The target is the ribonuclease P protein component from Gammaproteobacteria.

Target sequence: MLKQQRSAQQAQATLDTGFQRRHRLLNSADFKPVFETHPWKSSDRYLTVLAICNHKPAARLGMVFMKKRVKLAVQRNRLKRLTRHSFRFHKQQLAGLDLVVLARSGAAEASNPVLSRSLQKHWQRILKSKSLQSQSLK

Starting minibinder: MSIEELLEKLKKYPGFYFTAKAIYEEMKKEGISEETIIIFLEFFLAIAESDPKSARKYYRKLRRAAKKEGVKPDFDLDDD

Predicted complex (target, then binder):
């Protein structure tokens, strides 16, 4: 048995593995004022980062690579590794968010330090949004 | 289900709605087919509704559809 946590229902939480399934029914009142006007997108010439409130204690990362923007598999793998590394460094601060990173056409030619600085700036912009959302969700 | 219907359902979850709409607009800019966009929105709706069984089903469908169009989604879906 996969434990008594009804693992299917715990996985109801977005990409997070939390064993808590509360708040599913209470979400509507908490979303509207903060999120409707909030910039959930951070973009530059290399990357776009989008954020989703997941209402869980952990952060999750998704990435979407479009072959037309990043043609070579080695470059897609490099971007994947850099993004995961940067995300893990900020993971505790990013708690409560699901993030999606999209590579733009400039990303393949950008150096590792440039991409790392770009990711850090994106995280900081998102963290400002998370701070407001966490304050609402006690 | 149509794109319009899926987006309407997502409005119940404003954070998911804004993020899904932003990704949808990026996909449109890249010429991604409506079929793939619908599967993506179904995936996001399943996550928003806390339905991990459907989310996993639609993620598999999304990866297949996206492969035909040179798109590689990479999401960590933990199965608890």
């Amino acid at each position: 048995m996969l434990k008594q946590q009804r693992s299917a229902q715990q996985a109801q939480a977005t990409l997070d593995t939390g064993f808590q399934r509360r708040h599913r029914l209470l979400n509507s009142a908490d979303f509207k004022p903060v999120f409707e006007t909030h910039p959930w997108k951070s973009s530059d010439r290399y990357l776009t980062v989008l954020a989703i409130c997941n209402h869980k204690p952990a952060a999750r990362l998704g990435m979407v690579f479009m072959k037309k923007r990043v043609k070579l598999a080695v470059q897609r793998n490099r971007l994947k590794r850099l993004t995961r590394h940067s995300f893990r460094f900020h993971k505790q601060q990013l708690a409560g968010l699901d993030l999606v990173v999209l590579a733009r056409s400039g990303a393949a030619e950008a150096s590792n330090p440039v991409l790392s600085r770009s990711l850090q700036k994106h995280w900081q912009r998102i963290l400002k949004s998370k701070s407001l959302q966490s304050q609402s969700l006690k | 289900m149509s794109i319009e219907e899926l987006l309407e359902k997502l409005k119940k979850y404003p954070g998911f709605y804004f993020t899904a709409k932003a990704i949808y607009e990026e996909m449109k800019k890249e010429g991604i087919s409506e079929e793939t966009i619908i599967i993506f929105l179904e995936f996001f709706l399943a996550i928003a509704e806390s339905d991990p069984k459907s989310a996993r089903k639609y993620y598999r469908k999304l990866r297949r559809a996206a492969k035909k169009e040179g798109v590689k989604p990479d999401f960590d879906l933990d199965d608890d």

All structures and changes in binding described here are computed predictions, not measurements.

## Mutant 1: K72F

Problem: Is the binder mutant K72F predicted to bind less or more avidly than the starting design?

Solution: About equally avidly. Binder K72, on a strand, forms a backbone hydrogen bond with target F65. The phenylalanine pairs with target K67 instead, in a different pose. The starting design remains the template, the best design so far, on which each mutation is made.

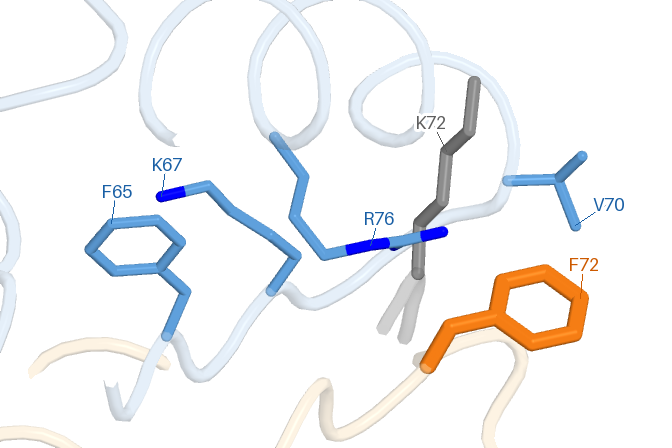
K72F near target F65, K67 and R76, with the old side chain gray, the new one orange and target residues blue. These views use one predicted model apiece and draw its polar contacts as dashes; only those that persist from model to model count as bonds in the text.

## Mutant 2: K12Y

Problem: With K12Y, is binding tightened or loosened?

Solution: Greatly loosened, by the look of the prediction. Binder K12, in the first helix, has no lasting target contact, yet the mutant cannot be placed reliably. The contacts do not explain this loss.

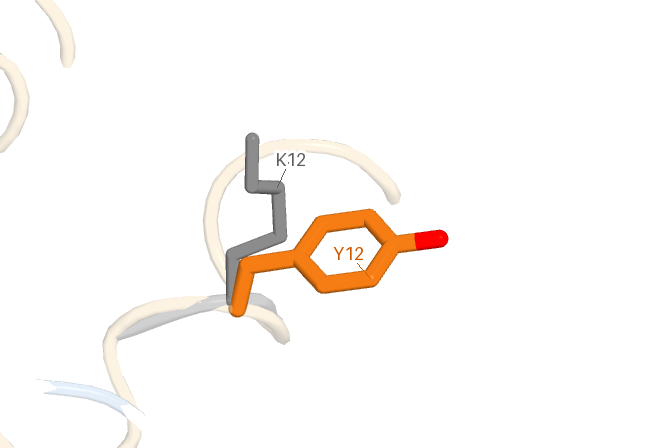
K12Y laid onto the template's pose, with no target residue nearby.

## Mutant 3: F18L

Problem: Predict the direction in which F18L shifts affinity.

Solution: Downward; affinity is expected to drop. Binder F18, in the second helix, makes no consistent target contact in this template, so it is unclear why leucine leaves the pose uncertain.

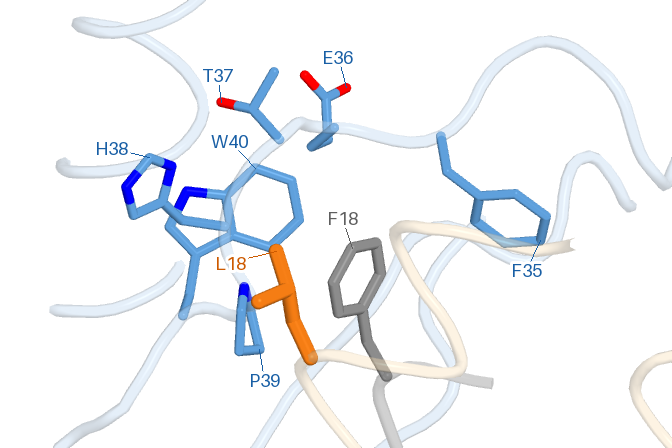
F18L near target T37, P39 and W40.

## Mutant 4: E30Q

Problem: Categorise E30Q: affinity-enhancing, affinity-reducing, or affinity-neutral.

Solution: Affinity-reducing, as modelled. Binder E30, in the second helix, rests against target M66 and R69, hydrogen-bonds through backbone to K68 and forms a salt bridge with R69. Glutamine, similar in size but neutral, yields no dependable pose, suggesting that the charge matters.

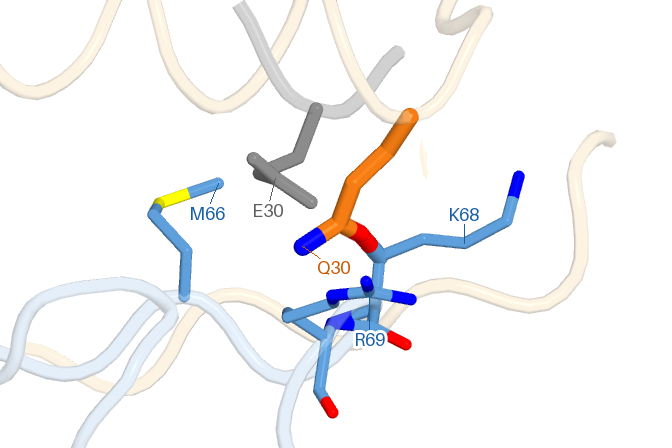
E30Q beside target M66, K68 and R69.

## Mutant 5: T19I

Problem: Does the T19I mutant bind less or more avidly than the template?

Solution: More avidly, the prediction says. From the second helix, binder T19 touches only target L50, whereas isoleucine also reaches A51, I52 and V100. The pose shifts, and binder F75 loses contact with target V100. A larger, nonpolar side chain probably covers this hydrophobic patch of the target's sheet better. T19I joins the template.

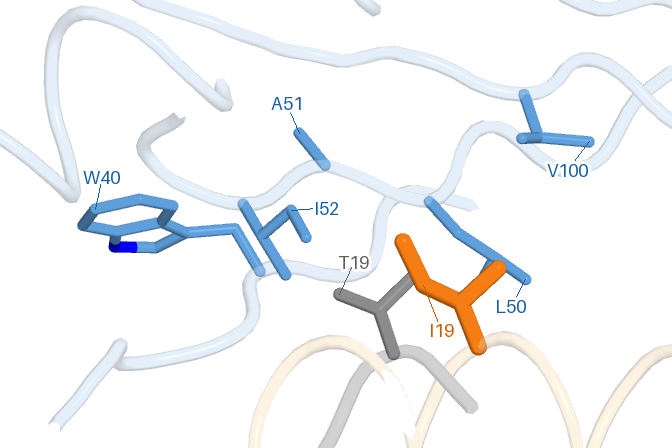
T19I with target L50, A51, I52 and V100.

## Mutant 6: F75Y

Problem: Does F75Y tighten or loosen binding?

Solution: It sharply loosens predicted binding. Binder F75, on the strand, lies against target G62 and V64, where glycine's lack of a side chain leaves room for a ring. With tyrosine the placement becomes unreliable, perhaps because the added hydroxyl fits poorly on this nonpolar surface.

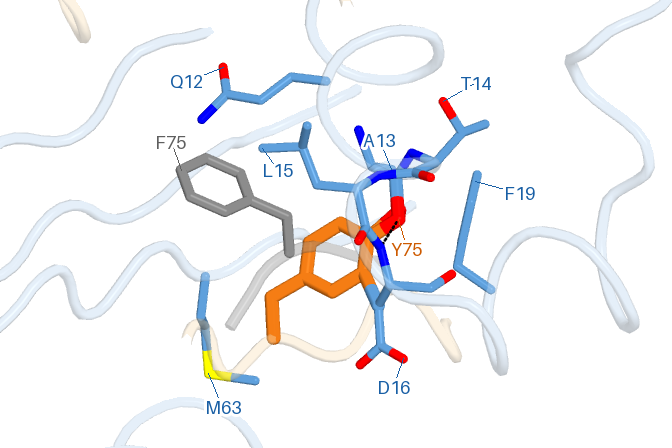
F75Y with target L15, D16, F19 and M63.

## Mutant 7: F75L

Problem: Predict which way F75L moves affinity.

Solution: Downward; computed affinity falls. Leucine is still hydrophobic, but the mutant has no trustworthy pose. It may cover target G62 and V64 less well than the flat ring does.

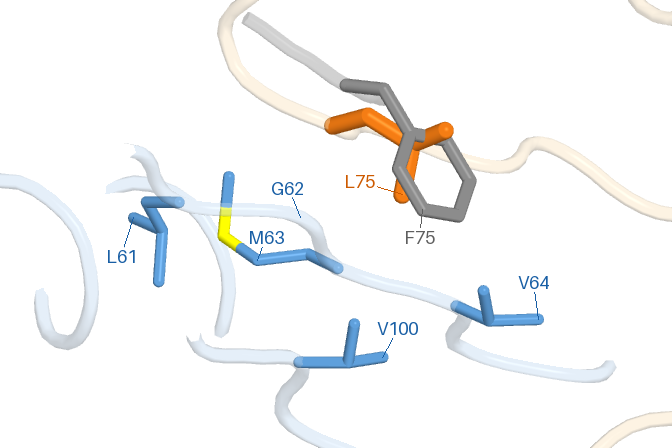
F75L laid onto the template's pose, near target G62, V64 and V100.

## Mutant 8: E30L

Problem: Is E30L affinity-enhancing, affinity-reducing, or affinity-neutral?

Solution: Affinity-reducing, in the prediction. In this template binder E30 touches target M66 and K68 without a steady salt bridge, and leucine leaves the docking in doubt. Since glutamine also fares worse, an acid seems to suit this basic target loop.

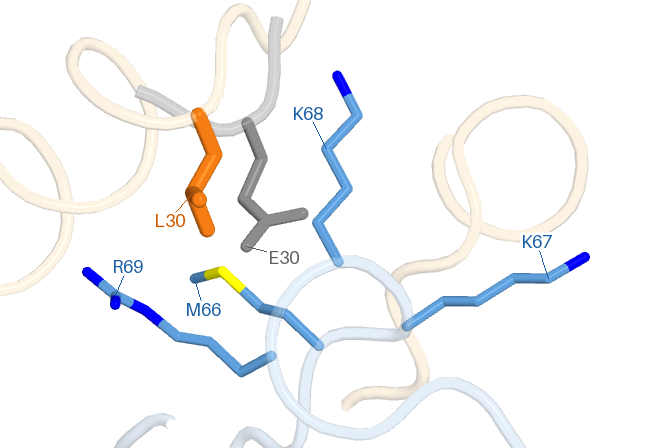
E30L beside target M66, K67, K68 and R69.

## Mutant 9: I23M

Problem: Would you expect the I23M mutant to bind less or more avidly than the template?

Solution: Far less avidly, as computed. Binder I23, in the second helix, only grazes target M66, V100 and L102, and methionine gives no convincing pose. A compact, branched shape may matter, though such light contacts hardly explain so large a loss.

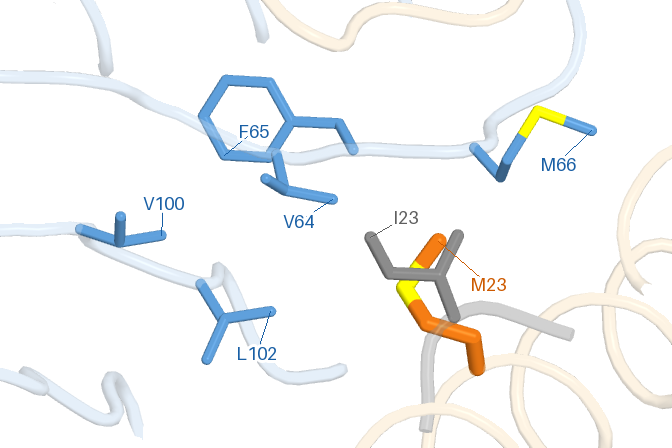
I23M with target V64, M66, V100 and L102.

## Mutant 10: E26S

Problem: With E26S, is binding tightened or loosened?

Solution: Much loosened, according to the model. Binder E26, in the second helix, forms a salt bridge with target R69. Serine is short and uncharged, and losing that pairing plausibly explains the mutant's uncertain placement.

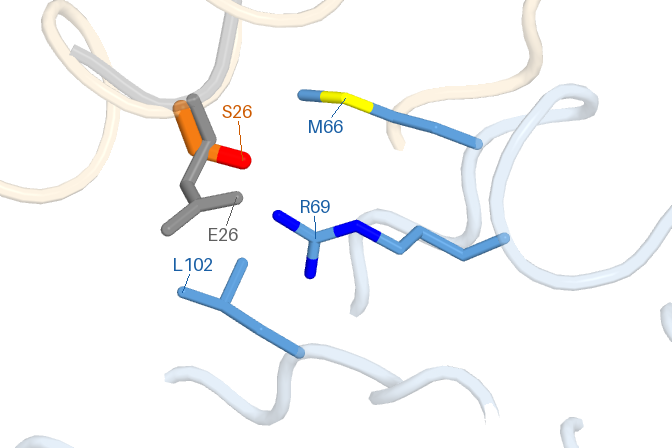
E26S laid onto the template's pose, near target M66, R69 and L102.

## Mutant 11: K72E

Problem: Predict the direction in which K72E shifts affinity.

Solution: Steeply upward; predicted affinity rises greatly. In this template binder K72 hydrogen-bonds to target N77. Glutamate instead pairs its backbone with target F65 and lies against R76 and K80, forming salt bridges with both. Binder D74 gives up its packing and salt bridge with target K80, while binder I23 gains contact with target V64.

Removing the positive charge with phenylalanine makes little difference on the earlier template, so the gain probably comes from placing an acid beside these basic residues. K72E is carried forward.

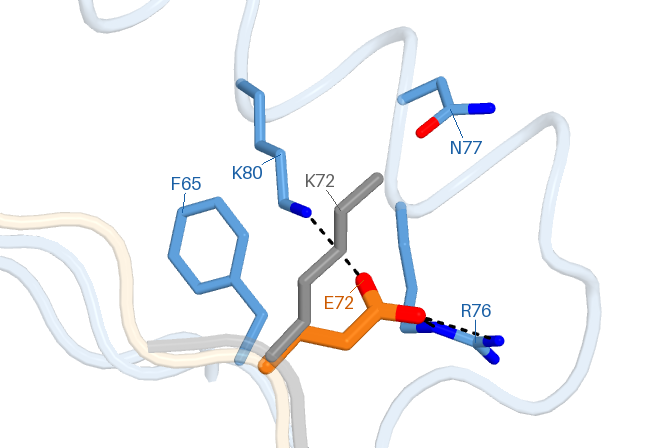
K72E with target F65, R76, N77 and K80.

## Mutant 12: I47R

Problem: Categorise I47R: affinity-enhancing, affinity-reducing, or affinity-neutral.

Solution: Affinity-enhancing, as predicted by the model. Binder I47, in the third helix, just brushes target R60. Arginine forms a salt bridge with target D98, which apparently outweighs the like charge of nearby R60. Binder I19 picks up contact with target A51, and binder I23 loses target V64. The template now includes I47R.

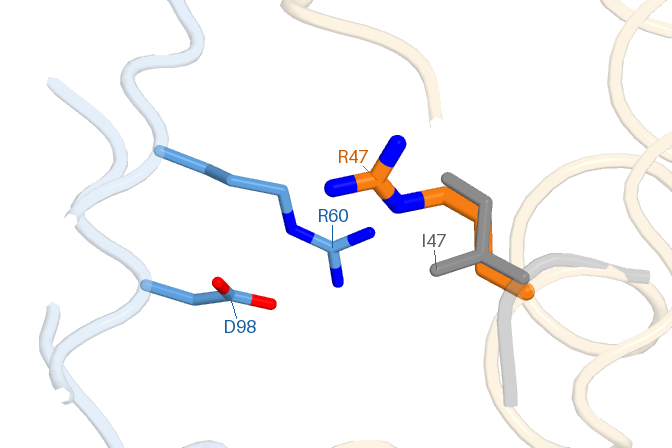
I47R with target R60 and D98.

## Mutant 13: I38V

Problem: Does the I38V mutant bind less or more avidly than the template?

Solution: About equally avidly, by prediction. Neither side chain at this third-helix position engages the target steadily, so trimming one carbon seems to matter little. The template keeps isoleucine.

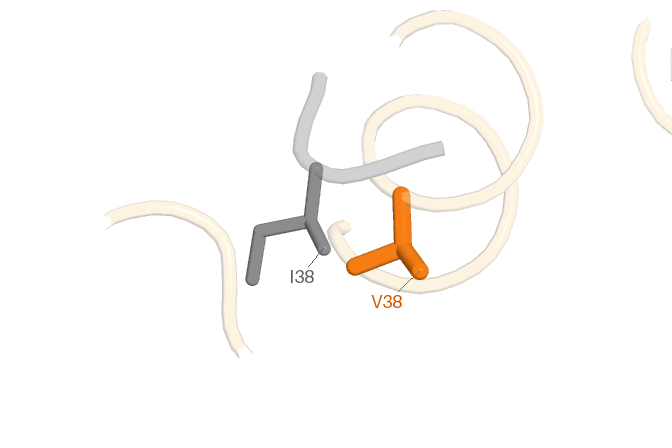
I38V, with no target residue close enough to draw.

## Mutant 14: F75R

Problem: Is binding tightened or loosened by F75R?

Solution: Greatly loosened, in the model. Binder F75 now sits on target G62, V64 and V100. Arginine loses this packing and brings a positive charge near target R84. The pose shifts, and binder D76 loses its contact with target R60 and its hydrogen bonds to L61. Lost packing and repulsion probably both contribute.

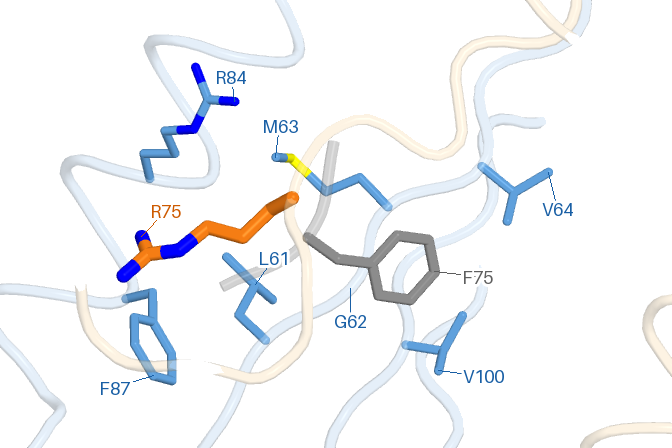
F75R with target G62, V64, R84 and V100.

## Mutant 15: F75L

Problem: Predict which way F75L shifts affinity on the current template.

Solution: Downward; expected affinity drops again. Leucine keeps target V64 and V100 but misses G62. Binder L77 gains contact with target R60, while binder D76 loses both R60 and its backbone pairing with target L61, and binder I19 loses target A51. The ring may help seat the neighbouring backbone as well as cover the glycine.

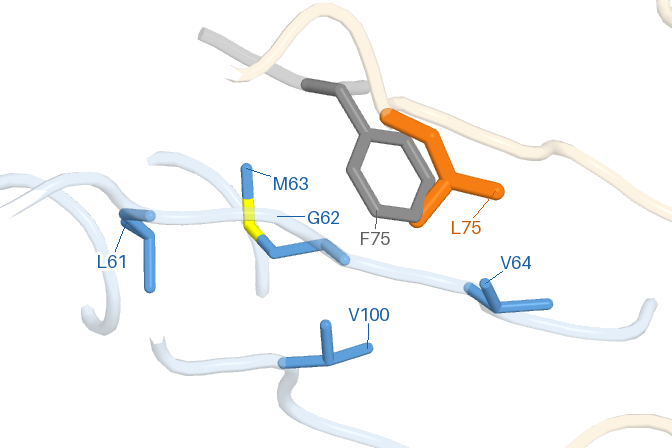
F75L beside target L61, G62, V64 and V100.

## Mutant 16: F44M

Problem: Is F44M affinity-enhancing, affinity-reducing, or affinity-neutral?

Solution: Roughly affinity-neutral, as computed. Neither residue at this third-helix position keeps a target contact. Binder I23 gains target V64 while binder I19 loses target A51, and the mutation is not kept.

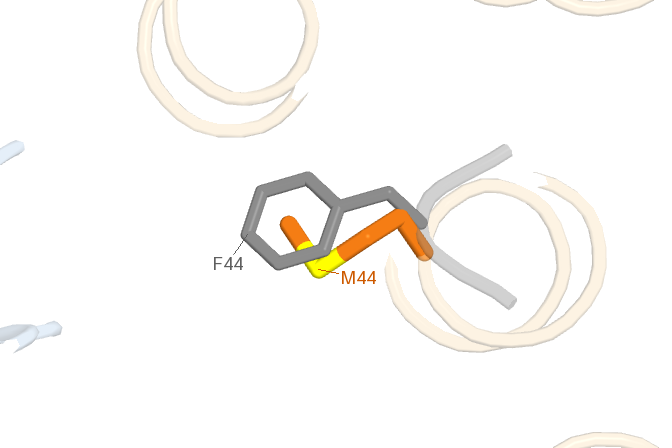
F44M, with no target residue in view.

## Mutant 17: E42Q

Problem: Can you tell whether the E42Q mutant binds less or more avidly than the template?

Solution: About equally avidly, the model suggests. This third-helix position has no persistent target contact, charged or neutral. Binder I23 gains target V100 while binder I19 loses target A51. The template stands.

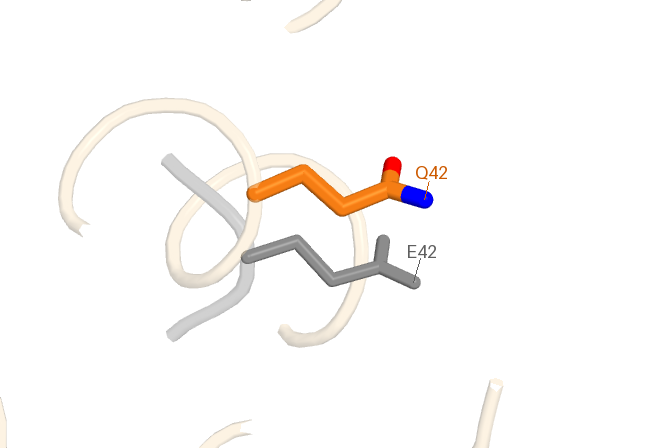
E42Q, with no target residue nearby.

## What the predictions favor

The best design carries T19I, K72E and I47R. It is predicted to bind far better than the start, and its interface is modelled with confidence.

Final sequence: MSIEELLEKLKKYPGFYFIAKAIYEEMKKEGISEETIIIFLEFFLARAESDPKSARKYYRKLRRAAKKEGVEPDFDLDDD

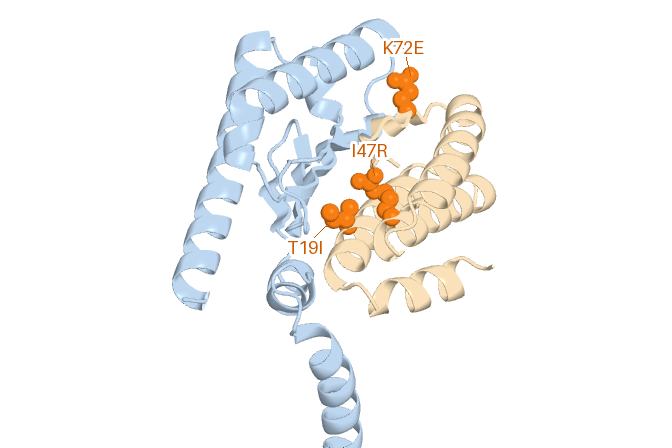
The final complex, with the target pale blue, the binder pale orange and the side chains from T19I, I47R and K72E as orange spheres.

The predictions favor a binder that extends the target's sheet: binder G70, E72, D74 and D76 pair backbone to backbone with target K67, F65, M63 and L61, respectively. On the sheet's face they favor nonpolar side chains, with binder I19 on target L50, A51, I52 and V100, and binder F75 over target G62, V64 and V100. In the final complex, binder F16 also meets target I52, and binder F18 meets target P39 and L50.

Around this patch, complementary charges are favored. Binder E26 and E30 pair with target R69, binder E72 with target R76 and K80, binder D74 and D76 with target R84, and binder D78 with target K56 and R60. Binder R47 supplies a positive partner for target D98.

On the binder, the predictions argue against removing the acids at 26 and 30, replacing F75 with tyrosine, leucine or arginine, and putting methionine at 23. K12Y and F18L add a caution: a position without steady target contacts is not necessarily free to change.